Biochemist: The target is an XRE family transcriptional regulator from Lachnospiraceae, and its largely helical site mixes nonpolar side chains with polar ones. How does a small binder cover the former while compensating the latter for the water they lose?

The target sequence is: MCLDKGYSDSIPCNDMTELGAIIKTAMTEQSLSLRKLSELSGISSASISRILSNKQPANIHHLQVFSKQLNIPIEQLLNSVGIGVSEKMNTDSNIIMNMICDVLKSFDLELDEIINDIQKELKKYELYAKTSAGKDLILNNFVSKLNELNGAGAIINQLNALFELFRSKDIEPGAKAVIGSTLLYFIHMPDAIPDYAFPIGYLDDAIAVTLTVNRLSQEFHISL

The starting minibinder, 64 residues long, is: SKELQISLLEKAIKLRTIFKEYKEKKKKGKLDEKEIKAFKKVLIYLIVEILILMRAIEREERRQ

Backbone model:
């Protein structure tokens, strides 16, 4: 077994990398087969296949050759693999996110797994938030639960903003349910969080708020 | 705003610096369990601050 199998299959291999998507799209647009790209580039078909499936990292030479043969700006390819070219904030954000992932991995935490787990819980809570029981749980318990978080200032402000929007009389029912999902997620946070897990509880809530704010913007055109 | 971007960069540099120190001490076997917990707590807290700042910057950009 080669080393690349452990990396690709356990992490978003089903979601093609940005580099893989860019290259495959360009090949399709130019009607280039893997064999033909291999002939033009001088890179073996096996190497190209592994690069596109995220089983082998592309080096600078690979990117230069792909840029030339597929007529793709080299800046676009460099950005797709996280090599910072001073272009925009998106490049800086990718570098920062890679650092975050590396730190989490050093503690046996996977950001993609955390996000996936939170999304599953948010979908469950979204359904519950549509019910009278779910709405009552939020209205009766949110303030009390929030008051238990003495000293968690920044997340408190975000959660309060969501709660006030949840209570709004003009809020669309779908948006109310999406907000309710995060409020229910917060309410169900364990009361007895050990000291070493306390920062992890904030991470989960920060991710949940971010996911919800993005959905409100994209699906309901609500900006928070 | 420039203040948010400067704050983000400062936090990212701190994260990188502290993480590098953690990795070096761990490789040398110089960390007991108490110290590992302390590093984890600080690093996770920095990650939370960074995510909040990134969201604030995105929100500002959408307004403009």
């Amino acid at each position: 077994m080669c080393l690349d199998k452990g990396y690709s299959d356990s992490i978003p291999c089903n979601d093609m990398t940005e580099l893989g998507a860019i290259i495959k799209t360009a090949m399709t647009e130019q009607s280039l087969s893997l064999r033909k790209l291999s002939e033009l580039s001088g890179i073996s078909s096996a190497s190209i296949s592994r690069i596109l499936s995220n089983k082998q990292p592309a080096n600078i030479h690979h990117l230069q050759v792909f840029s030339k043969q597929l007529n793709i700006p080299i800046e676009q390819l460099l950005n797709s693999v996280g090599i910072g070219v001073s272009e925009k904030m998106n490049t800086d954000s990718n570098i920062i996110m890679n650092m975050i992932c590396d730190v989490l991995k050093s503690f046996d935490l996977e950001l993609d797994e955390i996000i996936n787990d939170i999304q599953k819980e948010l979908k469950k809570y979204e359904l519950y938030a549509k019910t009278s029981a779910g709405k009552d749980l939020i209205l009766n318990n949110f303030v009390s639960k929030l008051n238990e978080l003495n000293g968690a200032g920044a997340i408190i402000n975000q959660l309060n903003a969501l709660f006030e929007l949840f209570r709004s009389k003009d809020i669309e029912p779908g948006a109310k349910a999406v907000i309710g999902s995060t409020l229910l997620y917060f309410i169900h946070m364990p009361d007895a969080i050990p000291d070493y897990a306390f920062p992890i509880g904030y991470l989960d809530d920060a991710i949940a708020v971010t996911l919800t704010v993005n959905r409100l913007s994209q699906e309901f055109h609500i900006s928070l | 705003s420039k203040e948010l971007q400067i704050s983000l960069l400062e936090k990212a540099i701190k994260l990188r610096t502290i993480f590098k120190e953690y990795k070096e001490k761990k490789k040398k076997g110089k960390l007991d369990e108490k110290e590992i917990k302390a590093f984890k707590k600080v690093l996770i807290y920095l990650i939370v601050e960074i995510l909040i700042l990134m969201r604030a910057i995105e929100r500002e950009e959408r307004r403009q």

Structural biologist: We can follow that through mutations in the binder's two helices, comparing each mutant with the running best. All structures and outcomes here are computed predictions, and none is a measurement.

Biochemist: What happens with Ala12 to Lys in the first helix and Ile52 to Asn in the second?

Structural biologist: The mutant ranks far worse. Ala12 lightly touches target Met99, and Ile52 grazes target Ala154 and Gln158. The mutant has no reliable bound structure, so I can only infer that a charge or an amide is costly to bury in these places.

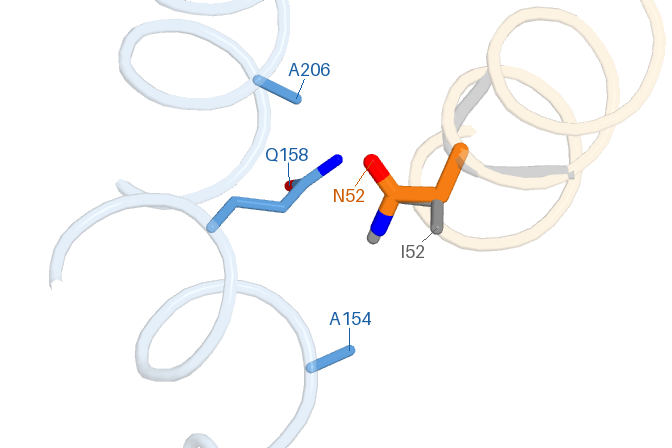
Ile52 to Asn is overlaid on the earlier pose near target Ala154, Gln158 and Ala206, with the old side chain gray, the new one orange and target residues blue. In every panel, a dashed line is a polar contact in that particular model; the text goes by what most predictions agree on, which may be fewer bonds.

Biochemist: And Leu8 to Tyr, Leu43 to Val and Leu51 to Phe?

Structural biologist: They are predicted to be tolerated, without gain, so the starting design stays. In the first helix, Tyr8 keeps target Ile96, adds Met89 and hydrogen-bonds to Ser93. In the second, Val43 retains target Val103 and Phe107, while Phe51 rests against target Met97 and Ile100, which leucine only brushes. Extra contact need not improve a design.

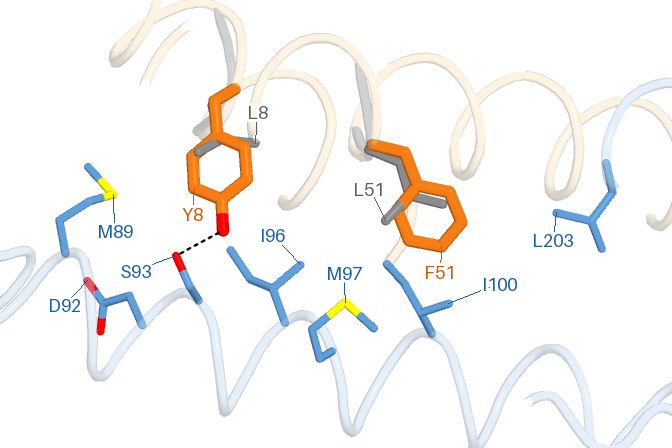
Leu51 to Phe and Leu8 to Tyr are shown with target Met89, Ser93, Ile96, Met97 and Ile100.

Biochemist: What about Leu8 to Phe, Leu15 to Lys and Ile47 to Val?

Structural biologist: These are predicted to weaken binding greatly. Originally, Leu8 meets target Ile96, Leu15 covers target Met99 and Val103, and second-helix Ile47 sits against target Ile100, Val103 and Leu104. The mutant cannot be placed with confidence. Putting a charge on this oily surface while shortening Ile47 probably disrupts the packing.

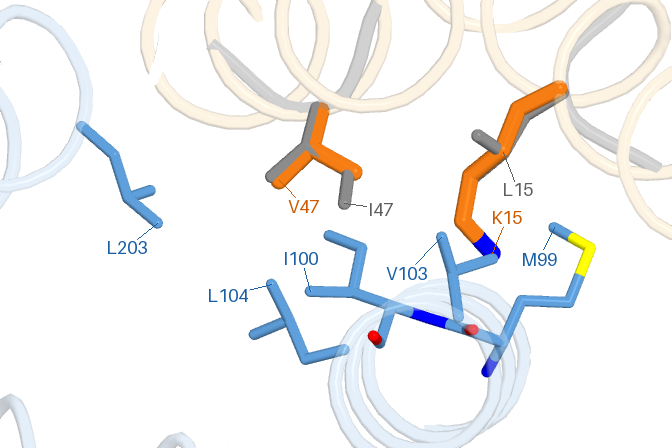
Ile47 to Val and Leu15 to Lys are overlaid on the earlier pose beside target Met99, Ile100, Val103 and Leu104.

Biochemist: How do Ile50 to Phe and Arg59 to Ile fare in the second helix?

Structural biologist: The pair ranks worse. Phe50 turns glancing contact with target Ile96 and Ile100 into packing. Ile59 finds target Val213 but gives up arginine's packing and hydrogen bond at target Leu224, whose backbone is the acceptor. Binder Leu8, Leu15 and Met54 also lose contacts, so the bulky ring or the missing bond may shift the fit.

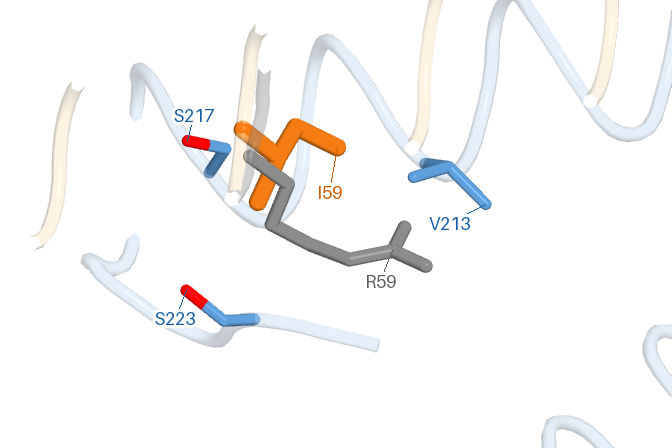
Arg59 to Ile appears with target Val213, Ser217 and Ser223.

Biochemist: And Arg16 to Ile with Ile47 to Gln?

Structural biologist: That is predicted to be severely damaging. Arg16 normally lies against target Met99, but the mutant yields no dependable pose. Glutamine would bring an amide to target Ile100, Val103 and Leu104, whose side chains cannot hydrogen-bond. That is a plausible cause, though Ile16 may contribute.

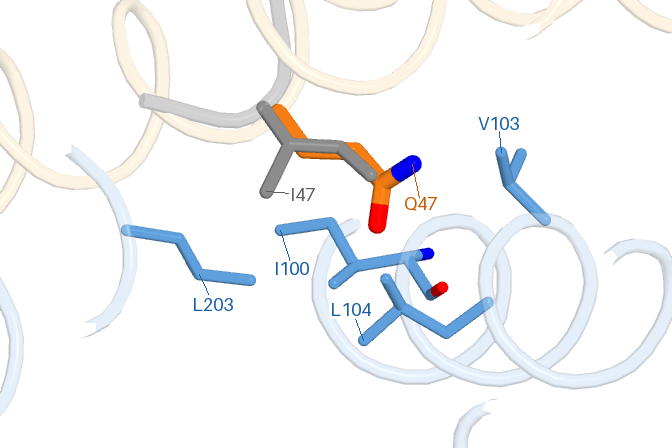
Ile47 to Gln is overlaid on the earlier pose among target Ile100, Val103, Leu104 and Leu203.

Biochemist: What of Lys41 to Met and Met54 to Leu, both in the second helix?

Structural biologist: The ranking hardly moves, and neither is kept. Met41 preserves the contact with target Pro199 and adds Tyr196, whereas branched Leu54 only skims target Ser93, Ile96 and Met97, where methionine packs. A gain and a loss may cancel.

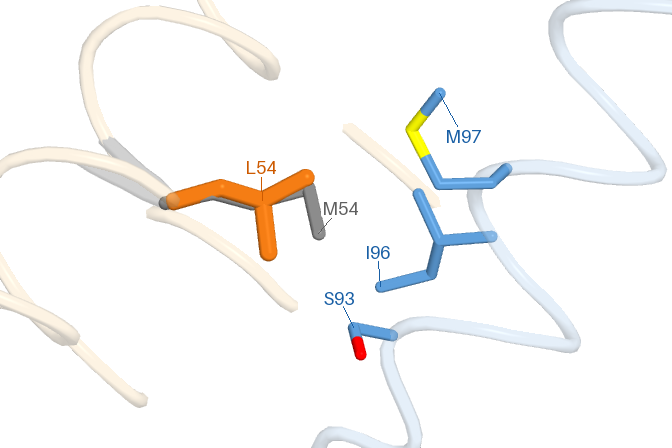
Met54 to Leu is shown beside target Ser93, Ile96 and Met97.

Biochemist: What follows from Phe39 to Leu, Ile47 to Val and Ile50 to Gly?

Structural biologist: Binding is predicted to diminish sharply, and no trustworthy complex emerges. Phe39 has only slight contact with target Phe107, as Ile50 does with target Ile96 and Ile100. Glycine may destabilize the second helix, and valine may underfill the space beside target Val103. Every mutant so far that alters Ile47 ranks far worse, but none alters it alone.

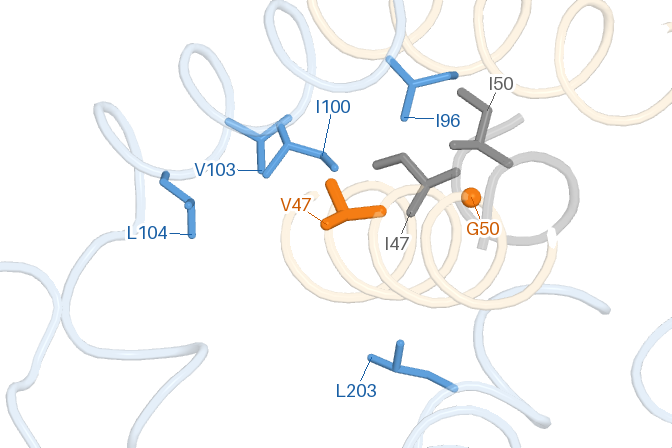
Ile47 to Val and Ile50 to Gly appear with target Ile96, Ile100, Val103 and Leu104.

Biochemist: And Gln5 to Arg, Ala12 to Leu and Leu15 to Pro?

Structural biologist: This ranks far worse, with its placement unresolved. Gln5 has no stable partner and Ala12 little contact, but Leu15 covers target Met99 and Val103. Proline lacks the backbone hydrogen a helix needs, so it could distort the first helix at that contact.

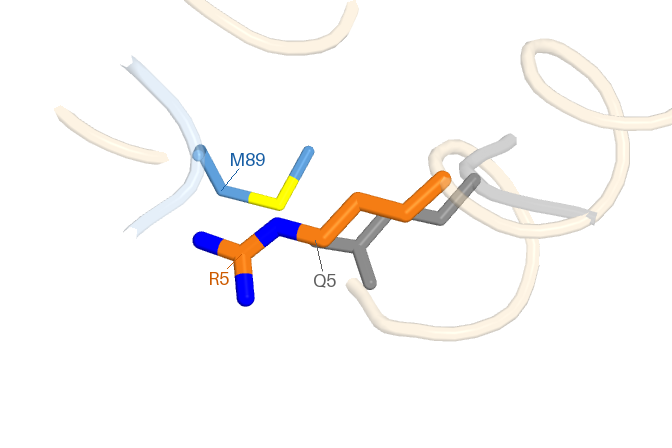
Gln5 to Arg is overlaid on the earlier pose near target Met89.

Biochemist: What about Arg16 to Asp and Tyr45 to Asn?

Structural biologist: They are predicted to strengthen binding, and both enter the running best. Asp16 keeps the contact with target Met99 and adds a hydrogen bond to Gln64, whose amide suits a carboxylate. Second-helix Asn45 grazes target Tyr202, as tyrosine does, and also Pro199. Elsewhere, binder Gln5 gains target Ile83, and binder Leu9 gains target Ile60 and Leu78. The first helix may be better seated, though neither mutation can take sole credit.

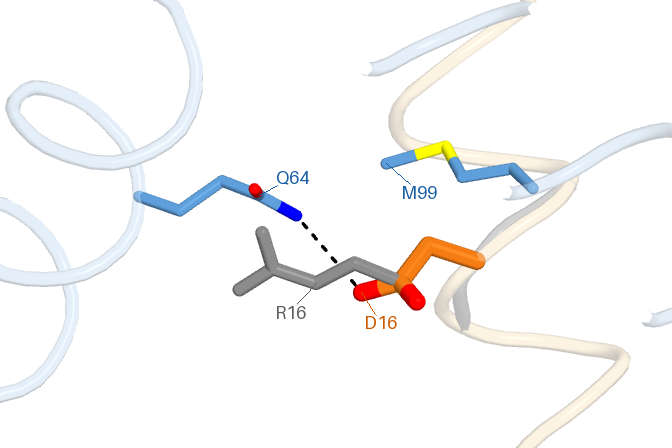
Arg16 to Asp is shown with target Gln64 and Met99.

Biochemist: On that background, what do Leu15 to Lys and Val48 to Asp do?

Structural biologist: They are predicted to be highly damaging, leaving no credible bound arrangement. Leu15 faces target Met99 and Val103, and second-helix Val48 faces target Tyr202 and Leu203. Both new charges would probably have to shed water against largely nonpolar partners.

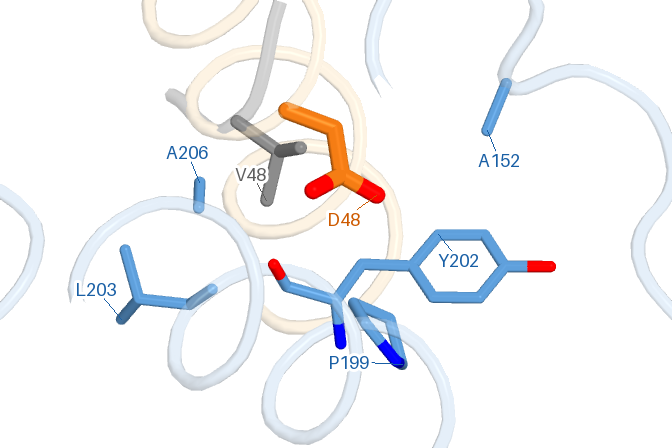
Val48 to Asp is overlaid on the earlier pose near target Tyr202, Leu203 and Ala206.

Biochemist: And Gln5 to Arg, Ile13 to Leu and Arg55 to Met?

Structural biologist: The mutant ranks better, so all three carry forward. In the second helix, Arg55 meets target Val213, while Met55 also reaches target Gln158, Val209 and Thr210. An uncharged, flexible chain may suit that patch. Leu13 keeps target Ile60 and trades Gln64 and Ile74 for Leu78. Arg5 forfeits glutamine's contacts with target Ile83 and Met89 and its hydrogen bond to the Gly84 backbone. Binder Leu9 also loses contacts, while Met54 gains target Ile96.

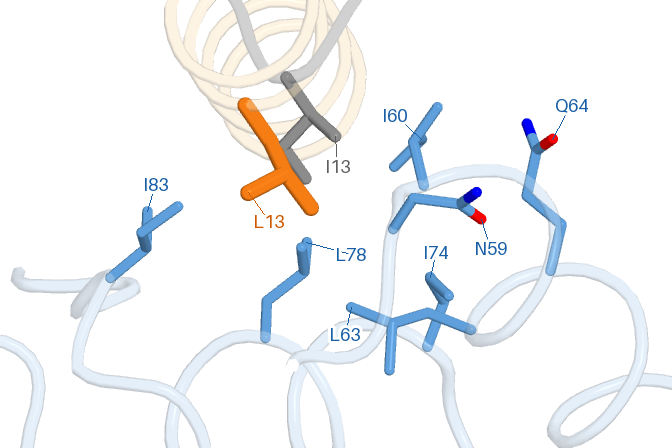
Ile13 to Leu appears among target Ile60, Gln64, Ile74 and Leu78.

Biochemist: How about Lys2 to Arg and Glu10 to Asp in the first helix?

Structural biologist: They rank level with the running best and are left behind. Lys2's faint touch on target Glu75 disappears, as do Glu10's contact with target Ile60 and Met55's with target Gln158. Those contacts seem dispensable here.

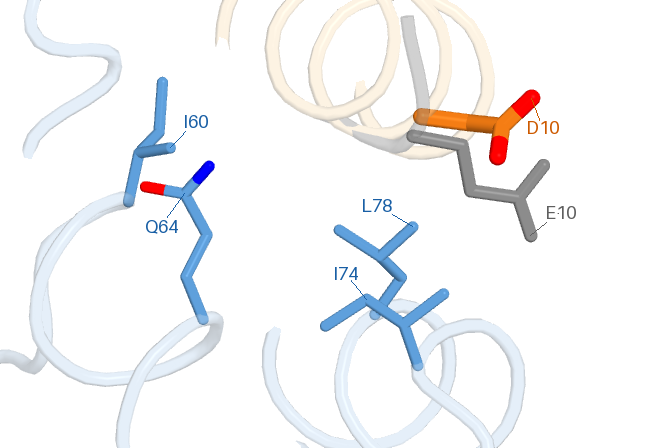
Glu10 to Asp is shown with target Ile60, Gln64, Ile74 and Leu78.

Biochemist: What happens with Ala12 to Val and Ile44 to Met?

Structural biologist: The pair is predicted to be tolerated, and the running best stands. Val12 fits against target Ile96 and Met99, which alanine scarcely reaches. Second-helix position 44 switches from target Leu203 to Leu104 and Phe107, exchanging one nonpolar surface for another.

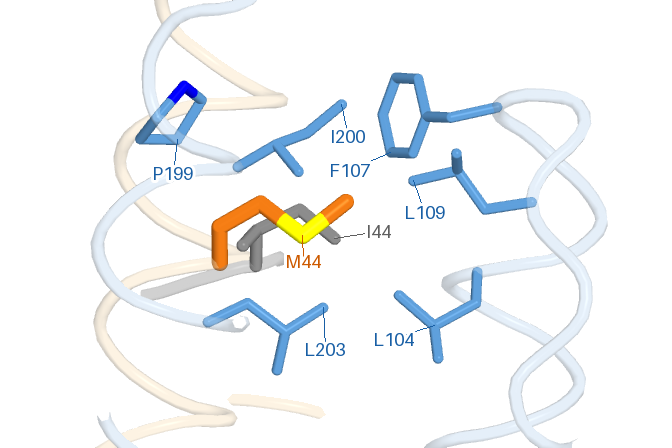
Ile44 to Met appears with target Leu104, Phe107 and Leu203.

Biochemist: And Ala12 to Val with Lys20 to Gln?

Structural biologist: This pairing is predicted to boost binding and becomes the running best. Val12 now engages target Ile60 as well as Ile96 and Met99. Farther along the first helix, Gln20 meets target His61, where lysine has no lasting contact. Binder Leu13 gains a backbone hydrogen bond to target Gln64, although some nearby packing is lost. Since Val12 brings no gain alongside Met44, either Gln20 matters here or Met44 masks a benefit there.

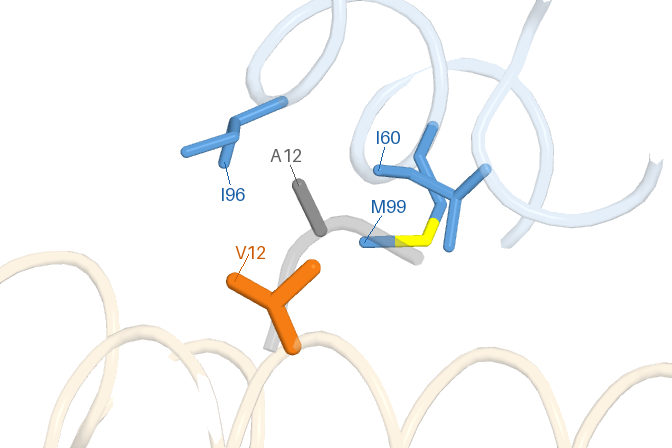
Ala12 to Val is shown beside target Ile60, Ile96 and Met99.

Biochemist: What about Ala56 to Met and Arg63 to Asn, toward the second helix's tip?

Structural biologist: Together they are predicted to be advantageous, and both are kept. Neither original residue has a consistent target partner. Met56 just reaches target Gln158, and Asn63 hydrogen-bonds to target Ser223, perhaps securing the helix end. Binder Ile52 also moves its contact from target Ile155 to Ala206.

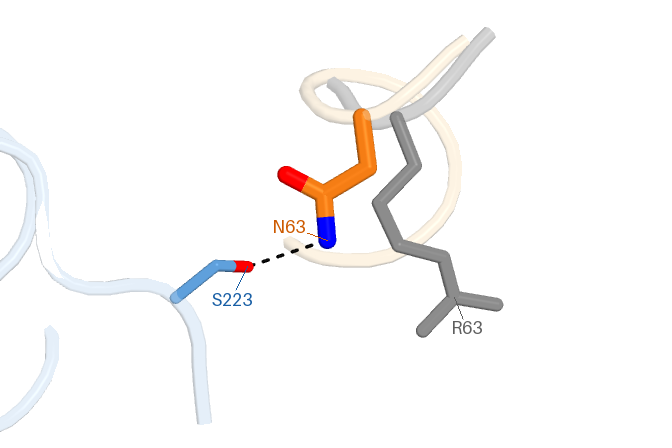
Arg63 to Asn appears with target Ser223.

Biochemist: And Leu15 to Phe, Phe19 to Lys and Leu51 to Ala?

Structural biologist: That mutant ranks far worse, with no convincing pose. In the running best, Leu15 covers target Met99 and Val103, Phe19 lies across target Asp102, Val103 and Ser106, and Leu51 meets target Met97 and Ile100. Crowding at 15, a lost ring at 19 and a cavity at 51 could each contribute.

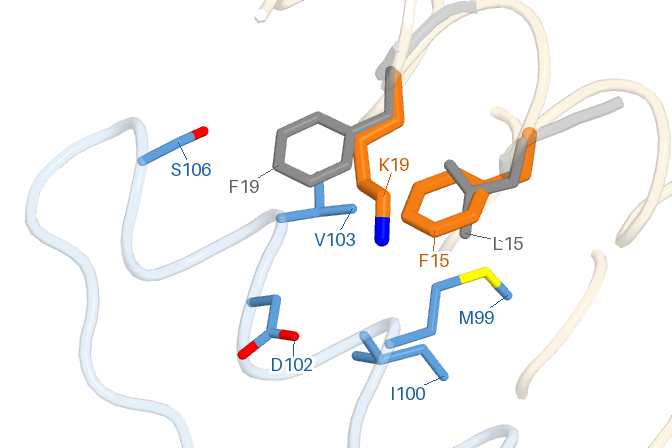
Phe19 to Lys and Leu15 to Phe are overlaid on the earlier pose near target Met99, Asp102, Val103 and Ser106.

Biochemist: Which design is best overall?

Structural biologist: It carries Arg5, Val12, Leu13, Asp16, Gln20, Asn45, Met55, Met56 and Asn63. It ranks far better than the start, and its interface is predicted with confidence.

Its sequence is: SKELRISLLEKVLKLDTIFQEYKEKKKKGKLDEKEIKAFKKVLINLIVEILILMMMIEREERNQ

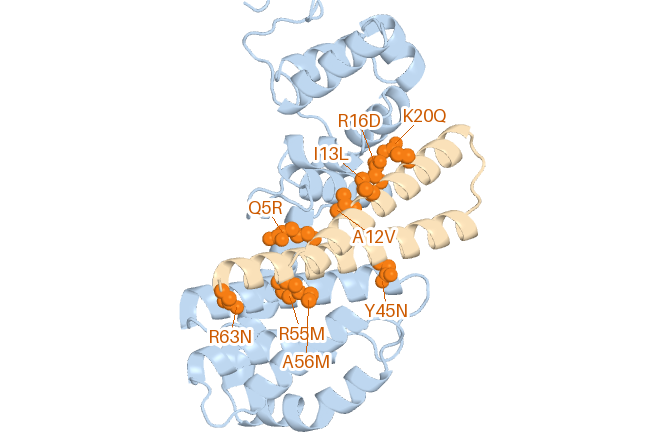
The whole final complex shows the target in pale blue and the binder in pale orange, with side chains that differ from the start as orange spheres.

Biochemist: So what does this target want from a binder?

Structural biologist: The predictions favor a nonpolar face against the target helix running from Ile96 to Phe107, supplied by binder Leu15, Phe19, Leu43, Ile47, Leu51 and Met54. Binder Val48, Ile52 and Met55 extend that face over the target's Tyr202 to Val213 stretch, while aliphatic residues at binder positions 9, 12 and 13 reach target Ile60, Ile74 and Leu78.

Around this core, they favor polar groups with partners: binder Asp16 with target Gln64, binder Gln20 with target His61, and binder Asn63 with target Ser223. They argue against charge at binder positions 15 and 48, a smaller or polar residue at 47, and proline or glycine within the helices. Because the mutations come in groups, each preference for a single position remains an inference.